A tyrosine lies at the heart of this binding site, among nonpolar side chains bordered by acidic and other polar residues. The site is a mostly helical surface on a putative PIN-family toxin from a Leptospira toxin-antitoxin system, and the binder is a helical miniprotein of 94 residues. All structures here are modeled, so every effect on binding should be read as a prediction rather than a measurement.

Target sequence: MKIVLDTNVLLSSYLFQGYTAEVFDHVWLNHEIIVSEWILEEFREVCSRKFKIKDKEILEVLDHLKSGAKVYQPKGLPPKVSADPDDDNILHIAVFSKADWILSGDSDLLKLKQFQKIEIISPREYKLKFLV

Starting binder sequence: SLRAELRAQRDRILRNLRRFGVGEALRERFRAALDAGSLRETRDALRAALDVLGRLDDDSPEFEQAMFILRLAFYKVFTGAHREALSEAARRHN

The two are predicted to dock like this:
């Protein structure tokens, strides 16, 4: 499966113990992780500014993530589906990369359930379906 | 190499584990696994340490940085151990 991971799934996986980290492990081993340059830049910014992680450690995490993920820079304009432009950027990379799933905890994305045959599921839904 | 990189980080990891209350038995398990070059046993020791730390109610910047360092080390070992297992399985089928 081609699975887009949003920024908060990545942050939860690298910063916190819990089921999102378990799901990230399973996705890494069994599926193709899709991210955009926008997602990686948002990840870097949040790590630096909110969590005060030093640039050296951030670069090491980004290098590790890029070693297992396919990174895109989507062309064209994002769809205008959500009031939050960040959600539209996630939908954009999912369409551009022809992803099968979007893995997100965001309630506005999850309410869509799917977009253009792309299924939108939470880390909890993923765990219940594949890790039980 | 991954093992050389992890050995260079060994003392930093052990200091963080001690600082946040991970017991001597688990710290020694990590040190012994890393010194023996066992990625699988190092992964398992790091996972156990992260489980202990994850139960703490600590949100200090120092703790968050320590957790980030340990999780990065864990993910590097996790992927390295998986890669070794796949390579070993492929050799047995050839």
């Amino acid at each position: 499966m081609k699975i887009v991971l949003d920024t908060n799934v990545l942050l939860s996986s690298y910063l916190f113990q819990g089921y999102t980290a378990e799901v990230f492990d399973h996705v890494w081993l069994n599926h193709e992780i899709i991210v955009s340059e926008w997602i990686l830049e948002e990840f870097r910014e949040v790590c630096s500014r909110k969590f005060k992680i030093k640039d050296k450690e951030i670069l090491e995490v980004l290098d590790h993530l890029k070693s297992g993920a396919k990174v895109y820079q989507p062309k064209g304009l994002p769809p205008k589906v959500s009031a939050d432009p960040d959600d539209d950027n996630i939908l954009h990379i999912a369409v551009f990369s022809k992803a099968d799933w979007i893995l997100s905890g965001d309630s506005d994305l999850l309410k869509l359930k799917q977009f253009q045959k792309i299924e939108i599921i939470s880390p909890r839904e993923y765990k219940l379906k594949f890790l039980v | 190499s991954l093992r050389a990189e992890l050995r260079a980080q060994r003392d930093r990891i052990l200091r963080n584990l001690r600082r946040f209350g991970v017991g001597e038995a688990l710290r020694e398990r990590f040190r012994a696994a890393l010194d023996a070059g066992s990625l699988r046993e190092t992964r398992d020791a790091l996972r156990a340490a992260l489980d202990v730390l994850g139960r703490l109610d600590d949100d200090s910047p120092e703790f968050e940085q320590a957790m980030f360092i340990l999780r990065l080390a864990f993910y590097k070992v996790f992927t390295g151990a998986h890669r070794e297992a796949l390579s070993e399985a492929a050799r047995r089928h050839n």

Each design makes a mutation in the template, meaning the best binder so far, and is compared with it. The starting binder is the first template and meets the target mainly through its fourth helix.

## Design 1: Phe68Ala

Phe68Ala is predicted to diminish binding. In the template, Phe68 projects from helix 4 against target residues Tyr14, Leu15, Cys47, Ile53, Glu57 and Val61. The variant cannot be placed reliably on the target, but a methyl group would probably leave much of this largely hydrophobic pocket empty. The template keeps Phe68.

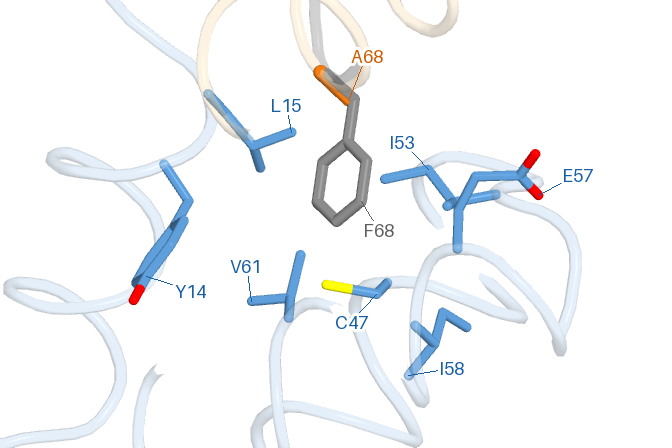
Phe68Ala overlaid on the template's pose, with the old side chain in gray, the new one in orange, and target residues including Tyr14, Leu15, Ile53 and Val61 in blue. Throughout, dashed lines are the polar contacts of just the one model drawn; the text counts only contacts that most of the models share.

## Design 2: Leu72Lys

The Leu72Lys variant is expected to be a weaker binder. Leu72, one turn further along helix 4, rests against the target's Glu60 and Val61. Lysine could in principle pair with the glutamate, but modeling yields no dependable complex. The cost may come from putting a charge beside the nonpolar valine, and leucine stays.

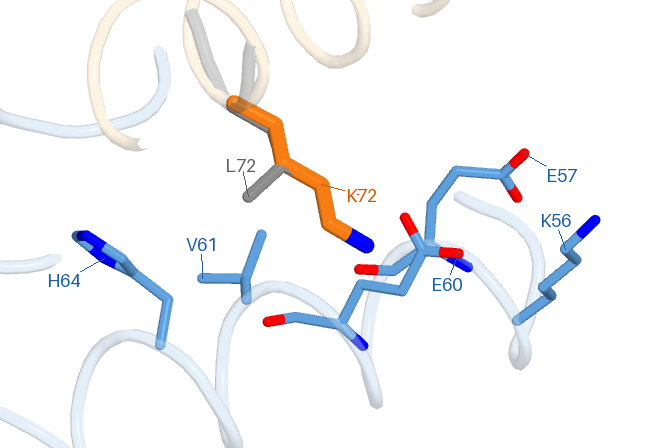
Leu72Lys superimposed on the template's pose, near target Glu57, Glu60, Val61 and His64.

## Design 3: Arg71Phe

For Arg71Phe, the predicted effect is negative. Arg71 on helix 4 lies against target Tyr14 and Leu15 and forms a hydrogen bond with target Gln17. A phenyl ring has neither arginine's flexibility nor its hydrogen-bond donors, a plausible explanation although the variant's binding geometry is uncertain. The template is unchanged.

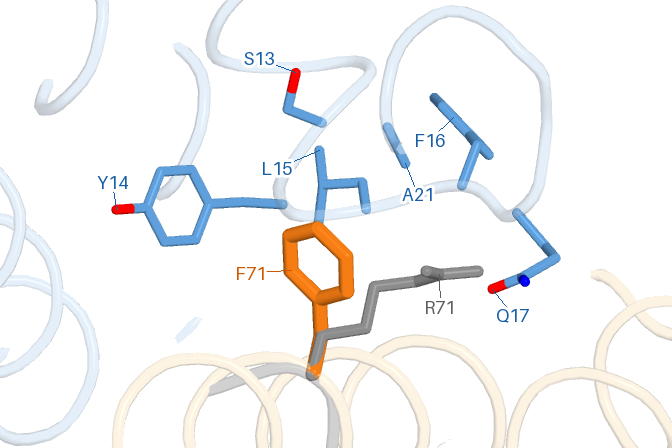
Arg71Phe laid onto the template's pose, beside target Tyr14, Leu15 and Gln17.

## Design 4: Tyr75Phe

Tyr75Phe is computed to be unfavorable. Tyr75 on helix 4 contacts target Ser13, Tyr14, Phe24 and His64, with hydrogen bonds from its hydroxyl to the Ser13 backbone and from its own backbone to His64. Phenylalanine keeps the bulk while losing the hydroxyl, which may be what makes a ring tolerable here. No trustworthy pose emerges, and the mutation is dropped.

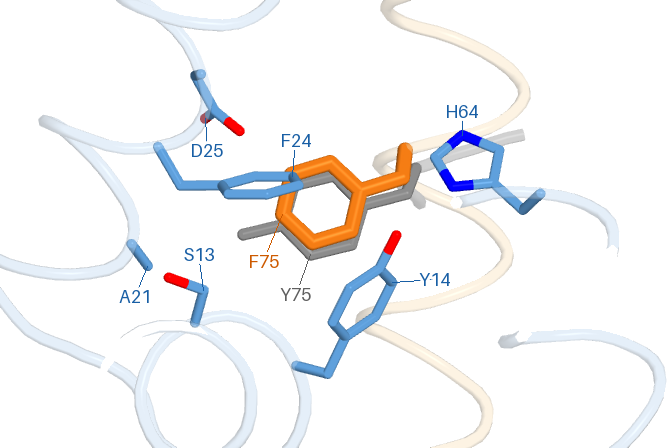
Tyr75Phe among target Ser13, Tyr14, Phe24 and His64.

## Design 5: Phe68Tyr

With Phe68Tyr, the protein is expected to be a weaker binder. The new contacts are unresolved, but the original ring sits among nonpolar target residues such as Leu15, Ile53 and Val61. An added hydroxyl could crowd them or be buried without a partner. Phenylalanine is retained.

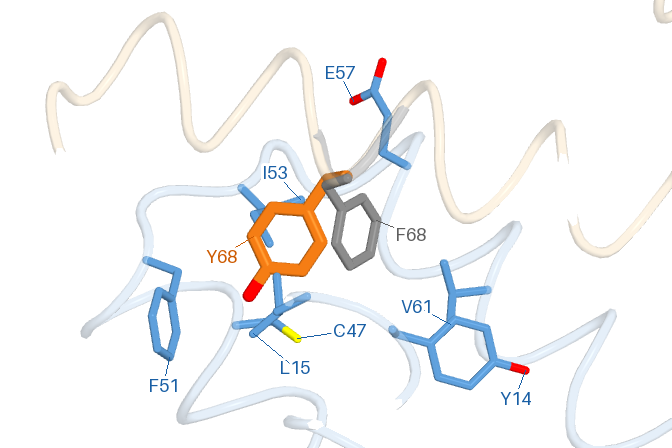
Phe68Tyr overlaid on the template's pose, with target Tyr14, Leu15, Cys47, Phe51 and Ile53.

## Design 6: Arg71Val

Arg71Val is predicted to diminish binding. Valine cannot reproduce arginine's hydrogen bond to target Gln17 and is probably too short to cover target Tyr14 and Leu15 as fully. Without a reliable model of the complex, this remains an inference. Arg71 stays in the template.

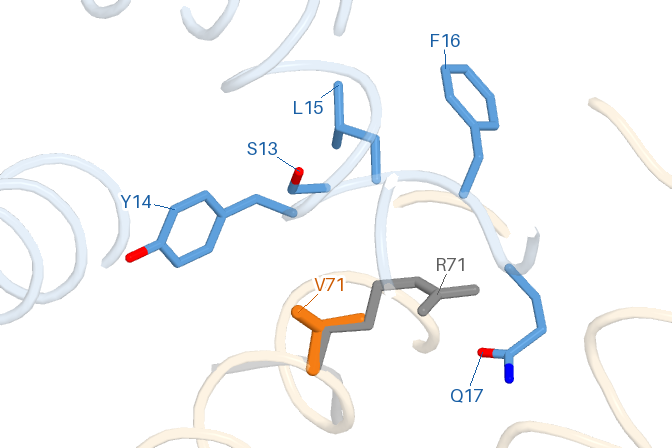
Arg71Val placed on the template's pose, next to target Ser13 through Gln17.

## Design 7: Thr79Leu

The predicted effect of Thr79Leu is negative. Thr79 on helix 4 leans on the target's Trp28. Leucine often packs well against tryptophan, yet this variant has no well-defined placement, and the known contacts do not explain the loss. Threonine is kept.

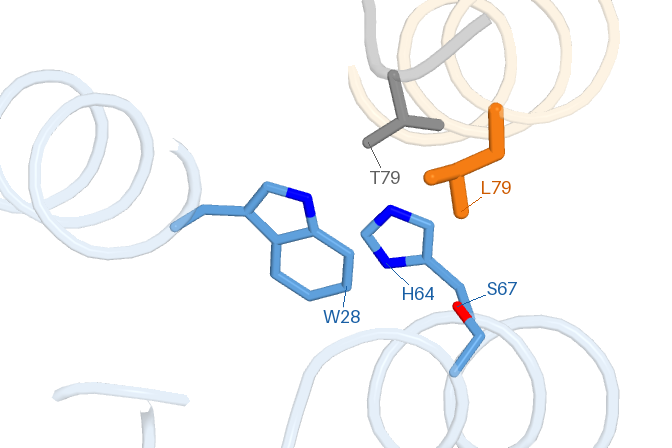
Thr79Leu beside target Trp28, His64 and Ser67.

## Design 8: Tyr75Val

Tyr75Val is predicted to boost binding greatly. Valine gives up both of tyrosine's hydrogen bonds and its packing with target Ser13 and Tyr14, but still touches target Phe24 and His64 and now reaches Trp28. Elsewhere, binder Arg12 gains packing with target Glu57 and a salt bridge to Glu60, while binder Met67 meets target Gln17. Binder Arg71 loses its hydrogen bond to that glutamine, and binder Thr79 its packing with target Trp28.

A compact nonpolar side chain may fit this aromatic patch better than either ring does, letting the whole helix settle. Val75 enters the template.

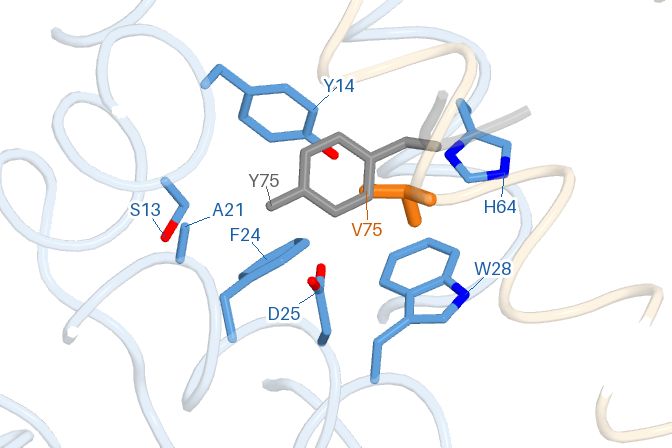
Tyr75Val with target Ser13, Tyr14, Phe24, Trp28 and His64.

## Design 9: Val75Lys

Val75Lys is computed to be strongly unfavorable. On the target, lysine forms a hydrogen bond with the Ser13 backbone and a salt bridge with Asp25, and lies along Tyr14, Phe24 and His64, but lacks valine's contact with Trp28. Binder Arg71 and Thr79 gain contacts, whereas binder Arg12 loses those it had just acquired and binder Leu50 parts from target Gln17.

Lysine thus resembles the earlier tyrosine in its reach. Its polar bonds apparently do not repay the burial of a charge and the rearrangement around it, so Val75 remains.

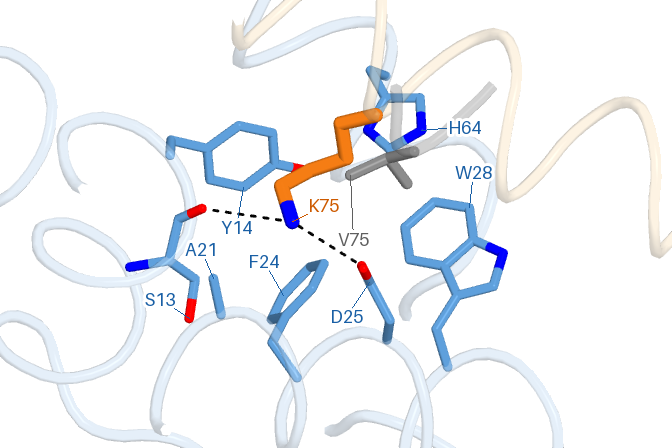
Val75Lys with target Ser13, Phe24, Asp25, Trp28 and His64.

## Design 10: Phe68Met

The Phe68Met variant is expected to be a much weaker binder. In the current template, Phe68 adds target Phe43 and Ile58 to its earlier partners and shares a backbone hydrogen bond with target Tyr14. The variant's contacts cannot be assigned with confidence. Methionine is also nonpolar, which suggests that the pocket needs the size and flat shape of a phenyl ring. The template is unchanged.

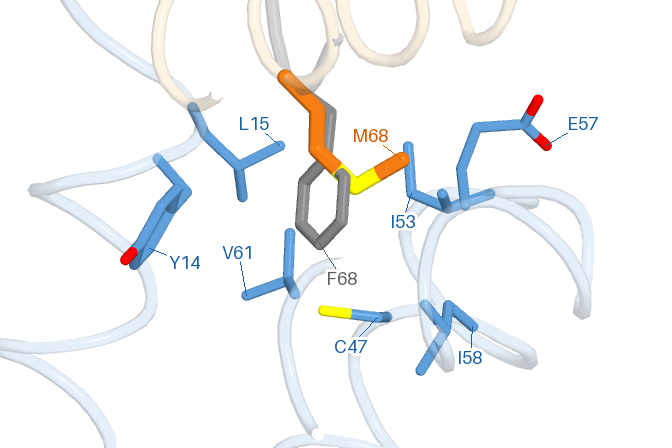
Phe68Met superimposed on the template's pose, amid target Tyr14, Leu15, Cys47, Ile53, Ile58 and Val61.

## Design 11: Gln65Trp

Gln65Trp is predicted to diminish binding sharply. Gln65, early in helix 4, lies against target Lys54 and Glu57, forming hydrogen bonds with the lysine's backbone and with the glutamate. A bulky indole probably cannot match the amide's bonding in this space, though no reliable pose is available to check. Glutamine stays.

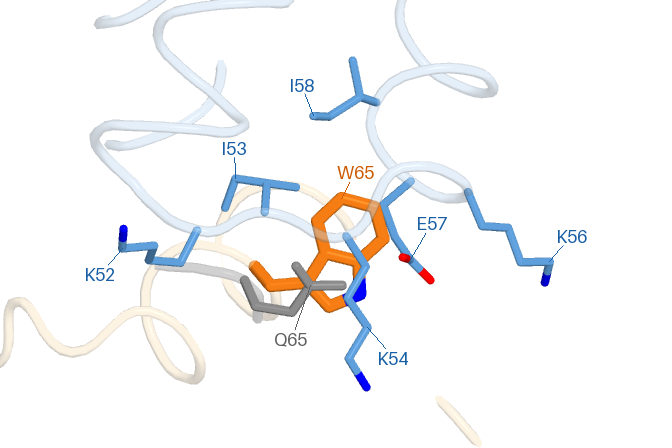
Gln65Trp laid onto the template's pose, near target Ile53, Lys54 and Glu57.

## Design 12: Leu50Tyr

For Leu50Tyr, the predicted effect is strongly negative. Leu50 on helix 3 touches Gln17 in a target loop. The larger ring may crowd that loop, but the variant's placement is uncertain and the original contact hardly explains so large a loss. The template keeps leucine.

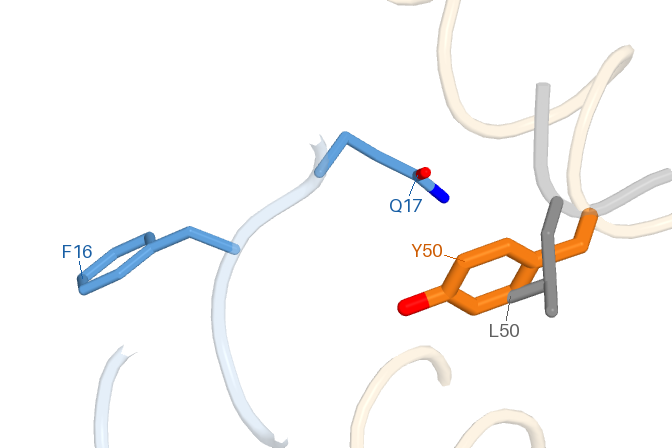
Leu50Tyr next to target Phe16 and Gln17.

## Design 13: Glu64Ser

The Glu64Ser variant is expected to be a much stronger binder. Glu64 on helix 4 presses against target Phe51, whereas serine only grazes target Leu15, Phe51 and Ile53. Added contact therefore does not account for the gain. More plausibly, a small neutral residue avoids the cost of holding a carboxylate against a hydrophobic surface. Ser64 joins Val75 in the template.

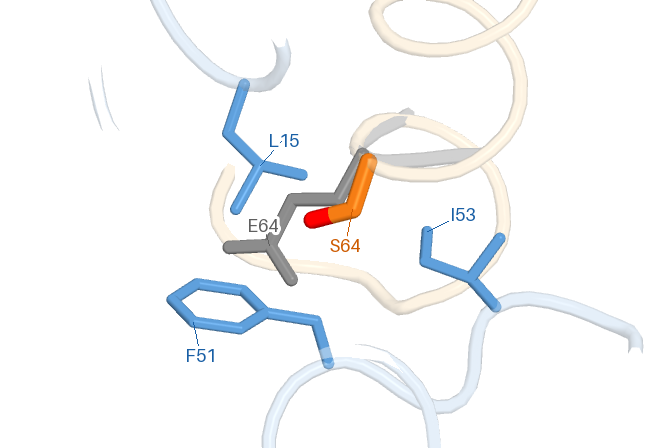
Glu64Ser facing target Leu15, Phe51 and Ile53.

## Design 14: Gly54Leu

Gly54Leu is computed to be unfavorable. Gly54 on helix 3 makes only marginal contact with target Gln17. Leucine packs against the glutamine, but the hydrogen bond between binder Asp51 and that residue disappears. The added bulk seems to displace a more useful polar interaction, and glycine is retained.

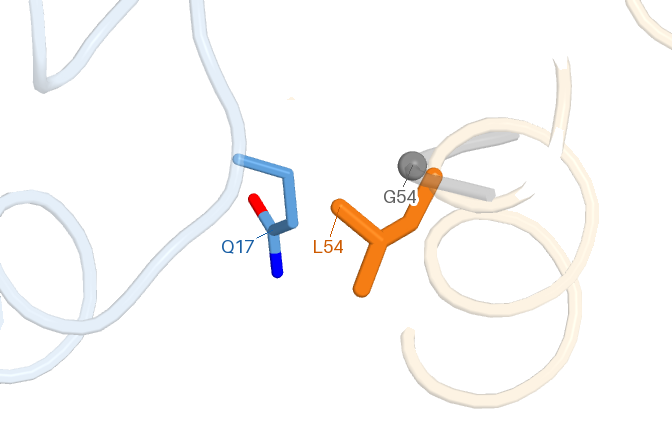
Gly54Leu beside target Gln17.

## Design 15: Arg71Phe

In the template carrying Glu64Ser+Tyr75Val, Arg71Phe is predicted to diminish binding greatly. Arg71 now forms a hydrogen bond with the backbone of target Ser13 and a salt bridge with target Asp25, while resting on target Tyr14 and Ala21. The variant again lacks a dependable pose. Phenylalanine can make neither polar interaction, which may explain a larger penalty than in design 3. Arginine stays.

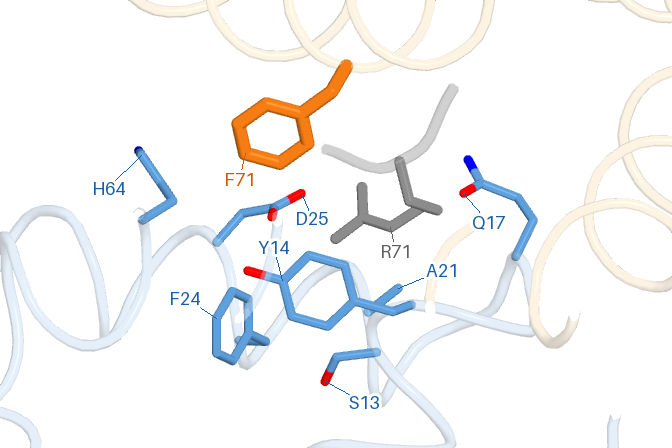
Arg71Phe overlaid on the template's pose, with target Ser13, Tyr14, Ala21 and Asp25.

## Design 16: Phe78Asn

The predicted effect of Phe78Asn is positive. Phe78 on helix 4 lies against target Asp25 and Leu29, both of which asparagine merely brushes. A smaller polar residue may be a better neighbor for the charged aspartate, although the contacts alone do not establish a cause. Asn78 is carried forward.

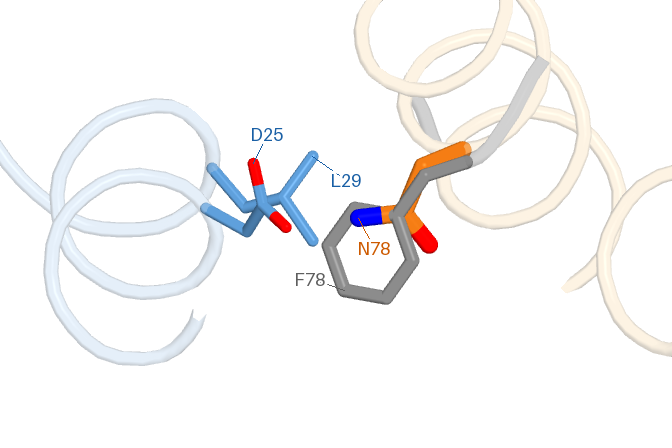
Phe78Asn near target Asp25 and Leu29.

## Design 17: Thr79Tyr

Thr79Tyr is computed to be roughly neutral. Threonine's hydrogen bond to target Trp28 gives way to packing against Trp28 and neighboring Leu29. Binder Val75 exchanges target His64 for Tyr14, and binder Ser64 and Met67 lose their packing with target Phe51 and Gln17, respectively. Gains and losses appear to cancel, and the template keeps Thr79.

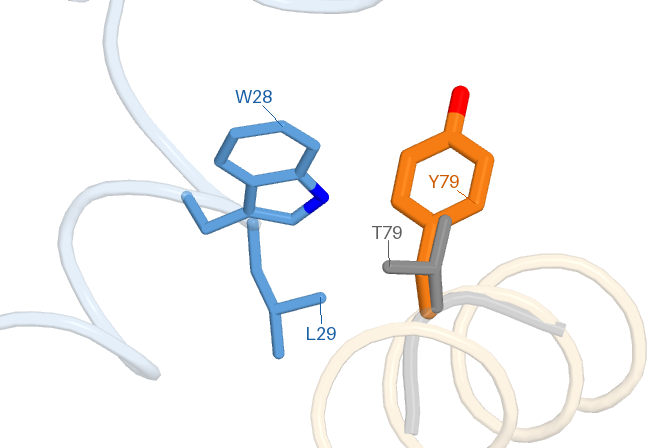
Thr79Tyr beside target Trp28 and Leu29.

## The final design and the target's preferences

The best of the series is design 16, Glu64Ser+Tyr75Val+Phe78Asn, which is expected to be a far stronger binder than the starting sequence and has a confidently modeled interface.

Final binder sequence: SLRAELRAQRDRILRNLRRFGVGEALRERFRAALDAGSLRETRDALRAALDVLGRLDDDSPEFSQAMFILRLAFVKVNTGAHREALSEAARRHN

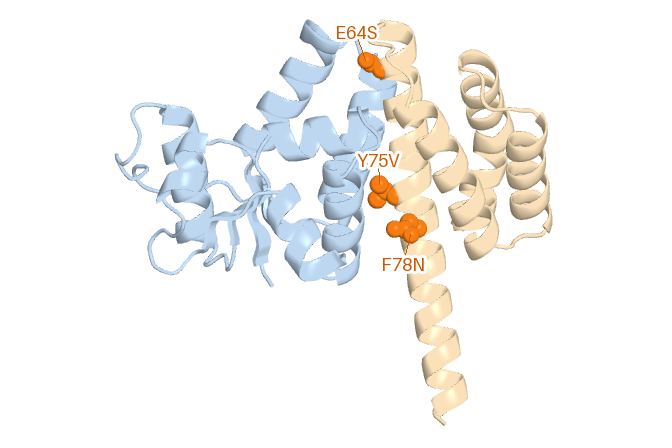
The final complex, with the target in pale blue, the binder in pale orange, and the side chains changed by Glu64Ser+Tyr75Val+Phe78Asn as orange spheres.

The predictions favor a helix with a closely fitted nonpolar face, built from binder positions 68, 72 and 75. Position 68 calls for phenylalanine, in preference to alanine, tyrosine or methionine, in the pocket beside target Tyr14. At 72, leucine suits the surface around target Val61 better than lysine does. At 75, compact valine against target Phe24, Trp28 and His64 is preferred to an aromatic or long charged side chain.

Around this core, the models favor polar residues with defined partners: binder Arg71 with target Ser13 and Asp25, and binder Gln65 with target Lys54 and Glu57. Binder Arg12 also pairs with target Glu57 and Glu60, and binder Asp51 with target Gln17, though neither is tested by mutation. At the margins, light contact from small neutral polar residues is preferred, with serine at binder position 64 and asparagine at 78. Threonine suffices at 79, where neither leucine nor tyrosine improves on it.

The predictions argue against placing a carboxylate on target Phe51, adding bulk at binder positions 50 and 54 near target Gln17, or replacing the hydrogen-bonding side chains at binder positions 65 and 71 with aromatic rings.